# Reshaping a nanobody against a TonB C-terminal domain

The nanobody covers a patch of strand and helix on its target, a TonB C-terminal domain-containing protein from Bacteroidota. The strand offers aromatic side chains and backbone groups available for hydrogen bonding, while the helical part mixes polar, acidic and hydrophobic residues.

Target sequence: MNIKNFTKVFLIFSIMLVSFNSFSQKKQILTEEEQVQEEVGKEIETAFKSEAFLKKMSKKFPTIKGYVVTDISVVQNGKIATFFKVDSDIKDNDFFEFLSDYLLNYKFNFKLPKQQKYKIRQTIEI

Starting nanobody: DVQLVESGGGLVQPGGSLRLSCAASESTFMKSQMAWYRQGPGEQRELVAVITSDGLTFYADSVKGRFTISRDNAKNMVYLLMSNLRPEDTAVYYCNRSAFGPWGQGTQVTVSS

Structure prediction before any mutation:
């Protein structure tokens, strides 16, 4: 068996393992408010540092920098049901329209028990 | 220019009722969450009630069971039905999406014996 065939088999095996793990993984149900607070903070920080988000920001709002303190309600399917600006040094209403839409369409990688919801205060650096 | 116009405030006695109205100048506002806020003398503006675009409602503890938020998307209207009013409900009431501008002039509610 030559080295080209070995490498091809290895790559196919690696792709199948990644795909299998993705399909077999189910979202965890978080039952404690402290866990929810920590995971929300982690996922939002990651999302706002992502290449996709930064590309959108550089294109639509290239000069926007600052902080936003938000209150969000996280509900059972890992969605944000409500968004509120609590405080910010940013004054651009079009940016807040964009931010609101982005957060209200965001889906966390966890779920909550039936009928459970949490109000989470989050500070976001832009 | 999006405008929000609050109306329906007035002077009422304790235990009375009022229905506040919020007219939005554009129908695109009705695709967003809408909320009522109030600001008493010398106080910060506080959230009173919120209704999501799909009709889910949330209330401040101080008004639960007494106030009802609703919306009529066909008319670009949001309402706040206030029942069993108390002196501490005295405030200027505002409607808004998510507490970012623009803000309307508000409508004064005064509960006094």
């Amino acid at each position: 068996m030559n080295i080209k065939n070995f490498t091809k088999v290895f790559l196919i095996f690696s792709i199948m393992l990644v795909s299998f793990n993705s399909f077999s993984q189910k979202k965890q149900i978080l039952t404690e408010e402290e866990q929810v607070q920590e995971e929300v903070g982690k996922e939002i920080e990651t999302a706002f540092k992502s290449e996709a988000f930064l590309k959108k920001m550089s294109k639509k709002f290239p000069t926007i920098k600052g902080y936003v303190v938000t209150d969000i309600s996280v509900v059972q399917n890992g969605k944000i049901a409500t968004f509120f600006k609590v405080d910010s040094d940013i004054k651009d209403n079009d940016f807040f329209e964009f931010l609101s839409d982005y957060l209200l369409n965001y889906k966390f990688n966890f779920k909550l028990p039936k009928q459970q919801k949490y109000k989470i205060r989050q500070t976001i650096e832009i | 220019d999006v405008q929000l116009v609050e109306s329906g405030g007035g002077l009422v006695q304790p235990g009375g009722s009022l229905r506040l109205s919020c007219a939005a100048s554009e129908s695109t506002f009705m695709k967003s969450q809408m909320a009522w806020y109030r600001q008493g003398p010398g106080e910060q503006r506080e959230l009173v009630a919120v209704i999501t675009s799909d009709g889910l409602t949330f209330y401040a503890d101080s008004v639960k069971g007494r106030f009802t938020i609703s919306r009529d998307n066909a008319k670009n209207m949001v309402y706040l039905l206030m029942s069993n009013l108390r002196p501490e409900d005295t405030a200027v009431y505002y409607c808004n999406r998510s507490a970012f501008g623009p803000w309307g002039q508000g409508t004064q509610v005064t509960v006094s014996s």

All structures and binding effects here are predictions, not measurements, and may be mistaken. Residues are numbered sequentially along each chain, without an antibody numbering scheme.

At the start, the binder's Ala35, Tyr37, Leu47 and Val50 gather around target Phe84, and binder Gln33 hydrogen-bonds to the backbone nearby. CDR3, the third of the nanobody's binding loops, reaches from this strand to target Asn93, Phe96 and Glu97.

## 1. Gln33Phe and Gly101Tyr

With Gln33Phe in CDR1 and Gly101Tyr in CDR3, predicted binding is far weaker than for the starting design. Binder Gln33 originally rests against target Thr82 and hydrogen-bonds to the backbone of target Phe83, while the Gly101 backbone bonds to target Asn93.

The mutant cannot be placed reliably on the target. Phenylalanine lacks glutamine's hydrogen-bonding amide, and tyrosine adds bulk where there was no side chain, so either could be responsible.

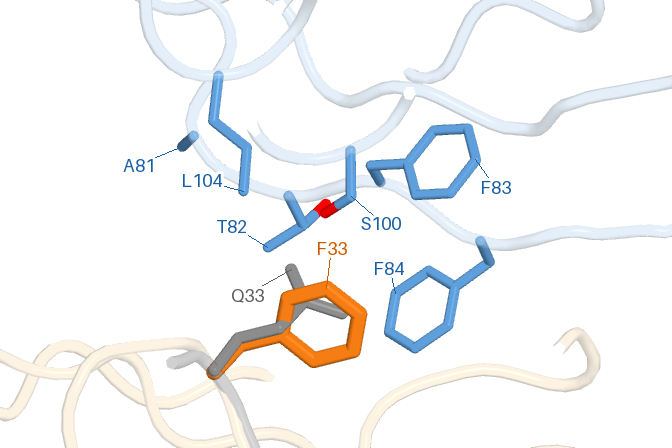
Gln33Phe laid onto the earlier pose, with the old side chain gray, the new one orange, and target residues including Thr82, Phe83 and Phe84 blue. Each close-up shows one of several predicted models, with close polar atoms joined by dashes; only those that persist from model to model count as bonds in the text.

## 2. Leu56Tyr and Ala99Val

Pairing Leu56Tyr in CDR2 with Ala99Val in CDR3 gives a mutant that greatly underperforms the start in silico. Binder Leu56 has no lasting contact with the target, and Ala99 only grazes target Lys85.

No dependable binding pose emerges, and such sparse contacts do not explain why. Branched valine might distort CDR3, but its effect cannot be separated from the tyrosine's.

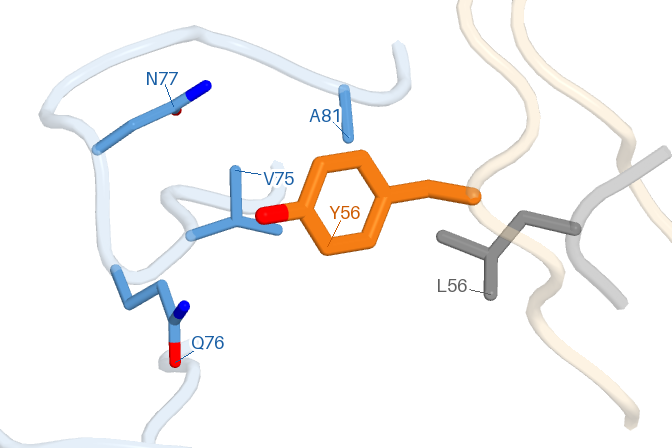
Leu56Tyr with target Val75, Gln76, Asn77 and Ala81.

## 3. Gln33Ser and Ala99Gly

The mutant carrying Gln33Ser and Ala99Gly is expected to be a much weaker binder than the start. Its position on the target is uncertain. Serine is polar but may be too short to reach the backbone of target Phe83 as glutamine does. Glycine could also loosen CDR3 near target Lys85, and this pair does not distinguish the two possibilities.

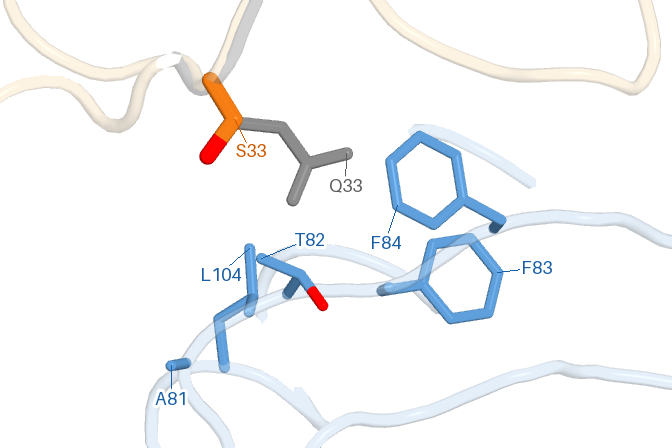
Gln33Ser superimposed on the earlier pose, near target Thr82, Phe83 and Phe84.

## 4. Ala35Tyr

Ala35Tyr, in CDR1, is far inferior to the start by the score. The alanine's methyl group sits against target Phe84, a ring it shares with binder Tyr37, Leu47 and Val50. With tyrosine there, no convincing complex is predicted. The likely reason is crowding, since another ring would compete for the space that the target's phenylalanine occupies.

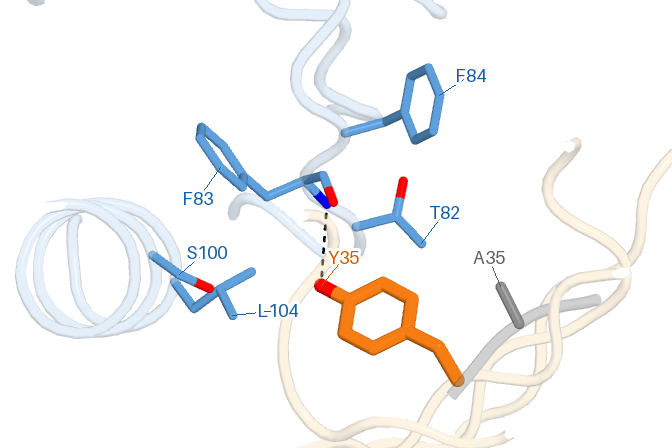
Ala35Tyr beside target Thr82, Phe83 and Phe84.

## 5. Ser32Lys

Ser32Lys, also in CDR1, outperforms the start in silico. The serine makes no consistent contact, whereas the lysine forms salt bridges with target Glu97 and Asp101.

These acids lie about one helical turn apart, and a long, positively charged side chain appears well suited to reaching them. The Lys32 mutant becomes the best design so far.

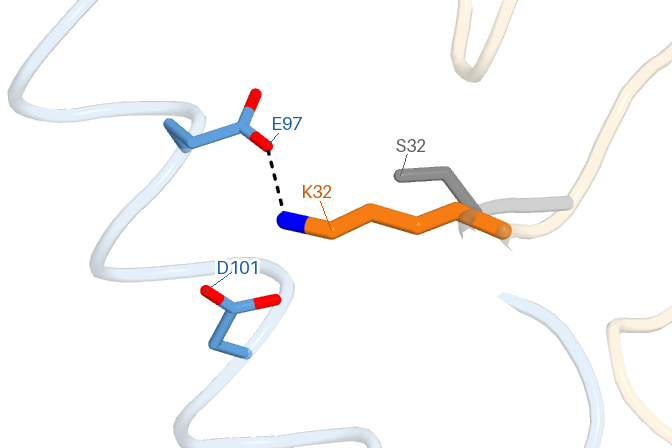
Ser32Lys with target Glu97 and Asp101.

## 6. Ser98Trp

Adding Ser98Trp in CDR3 makes predicted binding much weaker than for the Lys32 design. There, binder Ser98 touches target Phe83 and Phe84, hydrogen-bonds to the Phe83 backbone, and pairs backbone to backbone with target Lys85.

Tryptophan keeps that pairing and contacts target Phe83 and Ser100, but loses the other hydrogen bond and the Phe84 contact. Binder Phe100 also leaves target Phe83, and binder Phe58 trades target Ala81 for Ser73. Such scattered changes suggest that the large ring shifts the whole nanobody.

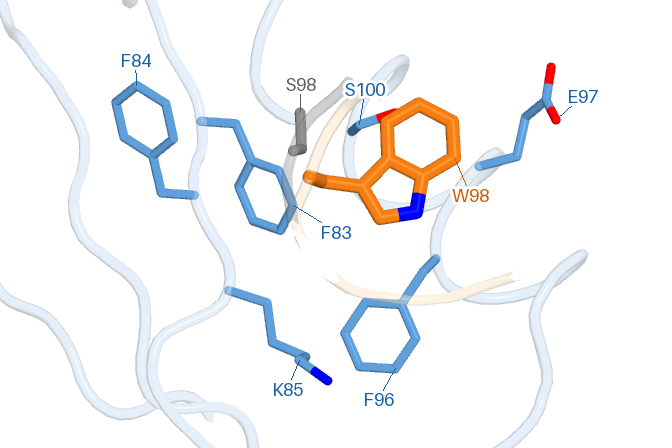
Ser98Trp among target Phe83, Phe84, Lys85 and Ser100.

## 7. Lys32Arg and Ala35Lys

Together, Lys32Arg and Ala35Lys are far inferior by the score to the best design so far. The mutant has no trustworthy pose. Arginine preserves the positive charge that pairs with target Glu97 and Asp101, while lysine at binder position 35 brings length and charge into the hydrophobic cluster around target Phe84. Chemistry makes the latter more suspect, though neither is tested alone.

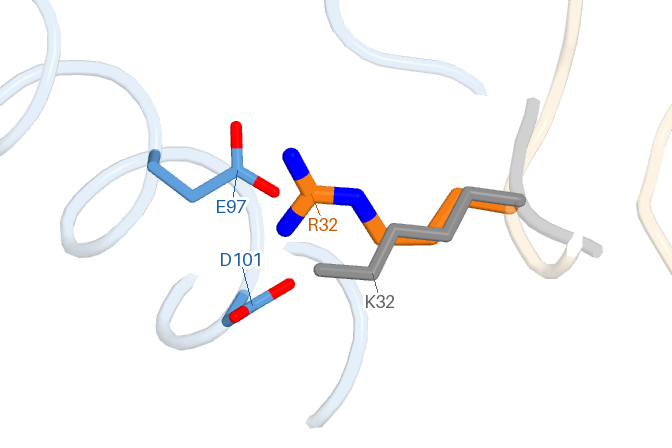
Lys32Arg laid onto the earlier pose, with target Glu97 and Asp101.

## 8. Gln33Leu

The Gln33Leu mutant is expected to be a far weaker binder than the Lys32 design. In that design, the glutamine lies against target Thr82 and Phe84 and bonds to the backbone of target Phe83.

Leucine is roughly similar in size, yet leaves the binding geometry unresolved. This points to a need for the amide, because a hydrocarbon side chain cannot satisfy a polar backbone group.

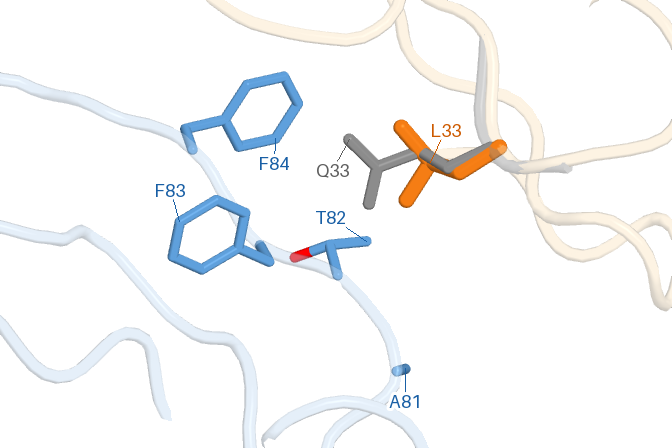
Gln33Leu overlaid on the earlier pose, alongside target Ala81 through Phe84.

## 9. Gly101Pro

With Gly101Pro in CDR3, predicted binding is stronger than for the Lys32 design. Glycine's backbone hydrogen bond to target Asn93 gives way to proline packing against the same residue. Binder Lys32 loses its salt bridge to target Glu97, and binder Phe100 its contact with target Phe83.

The contacts alone do not account for the gain. Proline restricts the backbone and may hold the loop in a favorable shape. Pro101 is carried forward with Lys32.

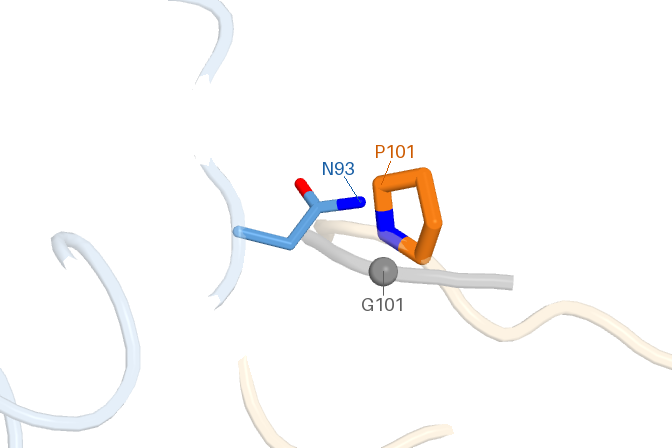
Gly101Pro next to target Asn93.

## 10. Ser98Ala

Ser98Ala performs about as well in silico as the best design so far. Alanine gives up serine's hydrogen bond to the backbone of target Phe83, but still touches that residue, adds contact with target Phe84 and retains the backbone bond to target Lys85.

The hydroxyl therefore seems dispensable, or the extra packing offsets its loss. Ser98 stays in the design.

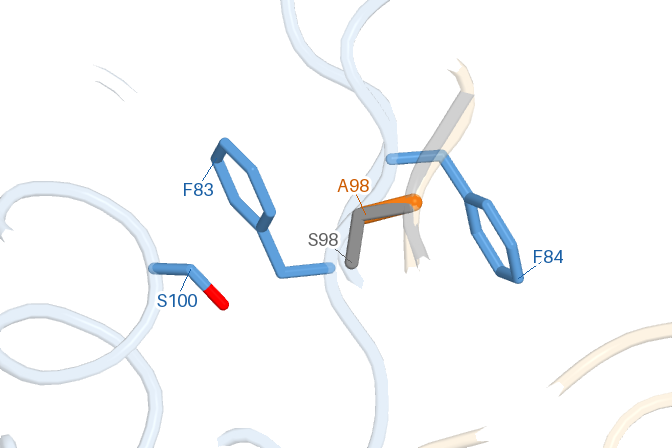
Ser98Ala with target Phe83, Phe84 and Ser100.

## 11. Gln33Leu and Asp54Pro

Combining Gln33Leu with Asp54Pro in CDR2 makes predicted binding far weaker than for the best design so far. No reliable pose is found. Binder Asp54 only brushes target Lys79, while Gln33 supplies the hydrogen bond to target Phe83. Because Gln33Leu alone has a similarly large effect in mutant 8, this result says little about the proline.

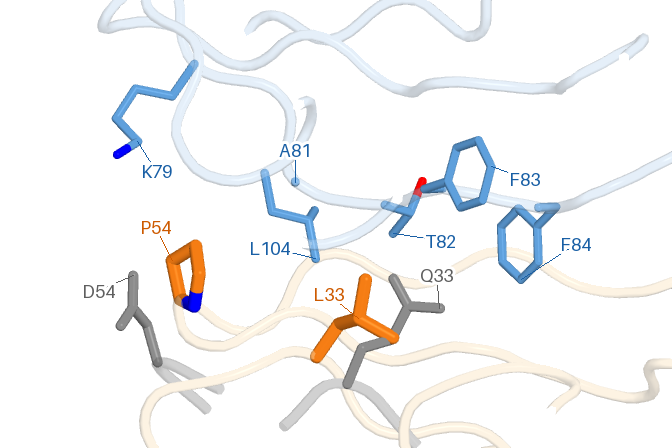
Gln33Leu and Asp54Pro with target Lys79, Thr82, Phe83 and Phe84.

## 12. Ser98Thr

Ser98Thr underperforms the best design so far by a wide margin in silico. Threonine maintains contact with target Phe83 and the backbone pairing with target Lys85, but lacks serine's hydrogen bond to Phe83.

Alanine loses that bond without penalty, so the explanation probably lies in shape. Threonine branches right beside the backbone and, like tryptophan, may need more room than this site allows.

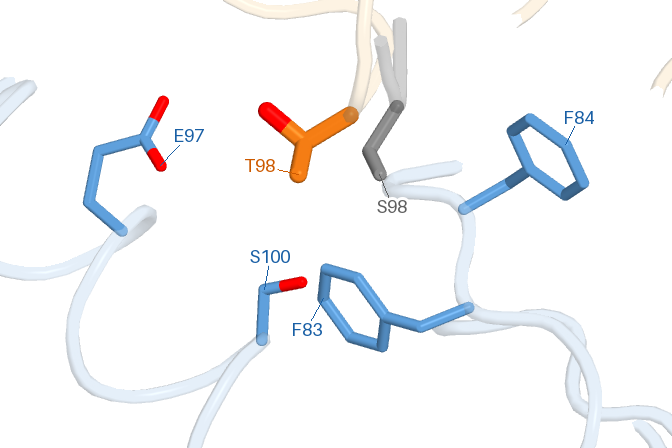
Ser98Thr near target Phe83, Phe84, Glu97 and Ser100.

## 13. Phe100Ala

Phe100Ala, in CDR3, is expected to give a much weaker binder than the best design so far. The phenylalanine spans target Lys85 on the strand and Asn93, Phe96 and Glu97 in the helical region. With alanine, the nanobody no longer settles into a clear pose, probably because a methyl group cannot fill the space between these surfaces.

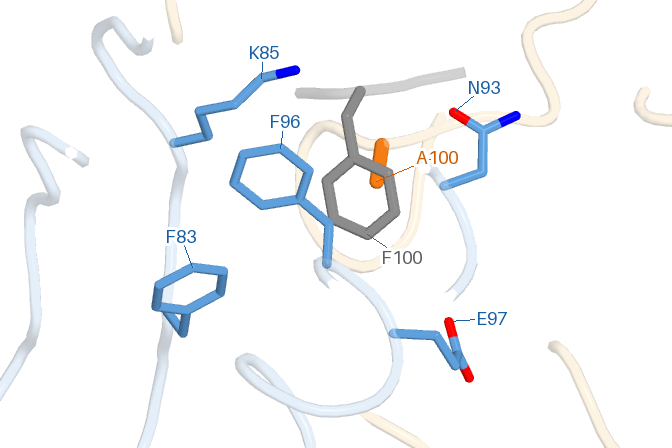
Phe100Ala amid target Lys85, Asn93, Phe96 and Glu97.

## 14. Gln33Met and Phe100Tyr

By the score, Gln33Met with Phe100Tyr is far inferior to the best design so far. The modelled complex is too uncertain to reveal new contacts. Methionine cannot reproduce glutamine's bond to the backbone of target Phe83, and tyrosine adds a hydroxyl to a ring nestled against target Phe96. Either change, or both, could be costly.

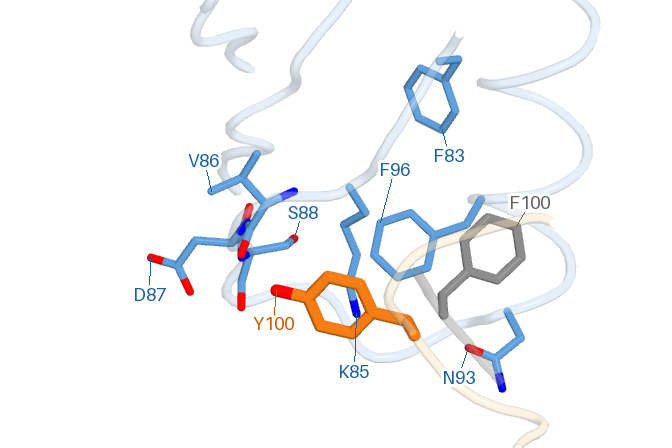
Phe100Tyr laid onto the earlier pose, near target Lys85, Val86, Asn93 and Phe96.

## 15. Thr52Ser

After Thr52Ser in CDR2, predicted binding is weaker than for the best design so far. Both side chains touch target Ala81, so the contacts offer no clear explanation. Threonine's extra methyl group may improve the fit or steady the loop, and Thr52 is retained.

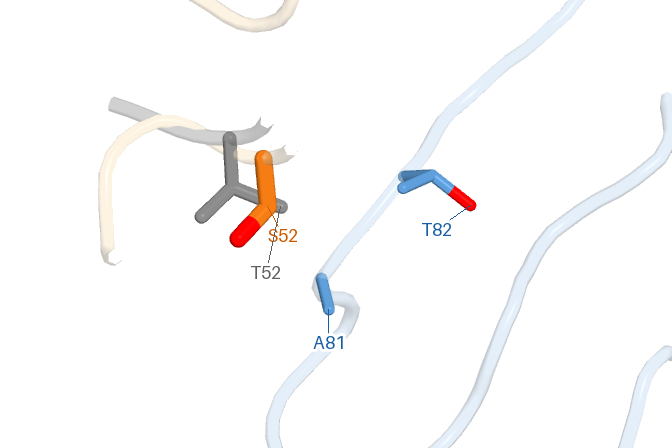
Thr52Ser beside target Ala81 and Thr82.

## 16. Ser98Ala and Ala99Arg

Ser98Ala with Ala99Arg is superior by the score to the best design so far. Ala98 again drops the side-chain hydrogen bond, lies against target Phe83 and Phe84, and keeps the backbone bond to target Lys85. Arg99, like the alanine it replaces, only skims target Phe84 and Lys85.

Ser98Ala alone is neutral in the same background, which implicates the arginine, either by itself or in concert with Ala98. Its faint contacts do not show why. Both substitutions join Lys32 and Pro101.

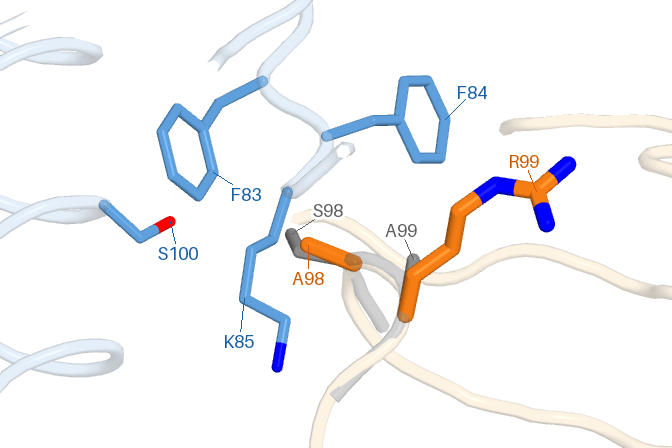
Ser98Ala and Ala99Arg with target Phe83, Phe84 and Lys85.

## 17. Ala35Val

In silico, Ala35Val underperforms the design from mutant 16. Valine still touches target Phe84, but binder Tyr37 loses contact with that ring, and binder Arg97 no longer packs against target Glu97. Even a modest increase in size seems to disturb neighboring contacts, consistent with the larger penalty for tyrosine here.

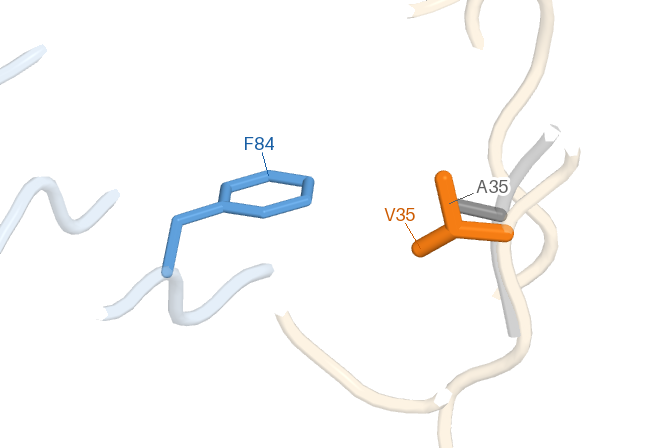
Ala35Val with target Phe84.

## 18. Phe29Arg and Arg97His

The mutant with Phe29Arg in CDR1 and Arg97His in CDR3 is expected to be a stronger binder than the best design so far. Beforehand, binder Arg97 forms a salt bridge with target Glu97, which binder Phe29 scarcely reaches. Now Arg29 supplies that bridge, while His97 hydrogen-bonds to and rests against target Ser100. Target Phe84 also gains contact with binder Gln33 and loses it with Ala98.

The pair appears to preserve the charge pairing while adding a polar contact on the helix, although neither substitution can be credited separately. Both are carried forward.

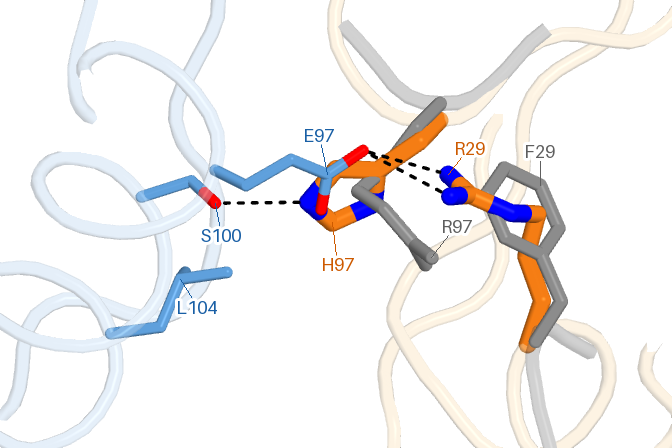
Arg97His and Phe29Arg with target Glu97, Ser100 and Leu104.

## 19. Gln33Phe

Gln33Phe on its own makes predicted binding far weaker than for mutant 18. The glutamine there contacts target Thr82 and Phe84 and bonds to the backbone of target Phe83. Phenylalanine yields no credible pose, again suggesting that a hydrophobic side chain cannot stand in for this amide.

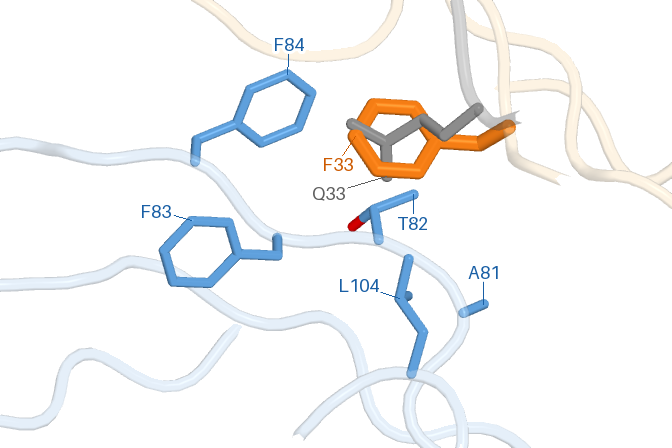
Gln33Phe near target Thr82, Phe83, Phe84 and Leu104.

## The resulting design

The best design overall is mutant 18, which carries Phe29Arg, Ser32Lys, Arg97His, Ser98Ala, Ala99Arg and Gly101Pro. It far outperforms the start in silico, and its interface is predicted with confidence.

Final nanobody: DVQLVESGGGLVQPGGSLRLSCAASESTRMKKQMAWYRQGPGEQRELVAVITSDGLTFYADSVKGRFTISRDNAKNMVYLLMSNLRPEDTAVYYCNHARFPPWGQGTQVTVSS

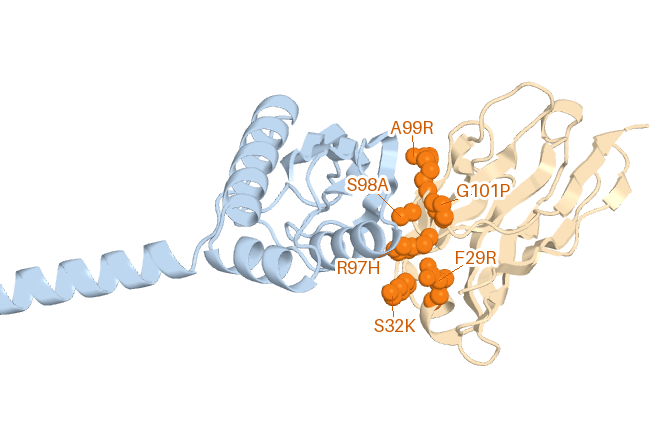
The whole final complex, with the target pale blue, the binder pale orange and side chains that differ from the start as orange spheres.

## What this target wants from a binder

Along the target strand, the predictions favor a close fit and satisfied backbone groups. Binder Ala35, Tyr37, Leu47 and Val50 surround target Phe84, and Gln33 bonds to the backbone of target Phe83. Binder position 98 pairs with the backbone of target Lys85 and does best with a small, unbranched alanine or serine. In CDR2, threonine is preferred to serine at position 52, against target Ala81. In the final model, binder Phe58 covers target Ala81, Thr82 and Lys117, binder Asp54 pairs with target Lys79, and binder Arg99 leans on target Phe84.

On the helical side, the predictions favor positive charge from CDR1, with Arg29 facing target Glu97 and Lys32 facing target Asp101. CDR3 contributes polar His97 at target Ser100, the Phe100 ring between strand and helix, and rigid Pro101 against target Asn93.

They disfavor replacing binder Gln33, enlarging Ala35, placing a branched or bulky residue at position 98, and removing the Phe100 ring. The predicted gains come mostly from around the edge of the interface, with its tightly fitted center preserved.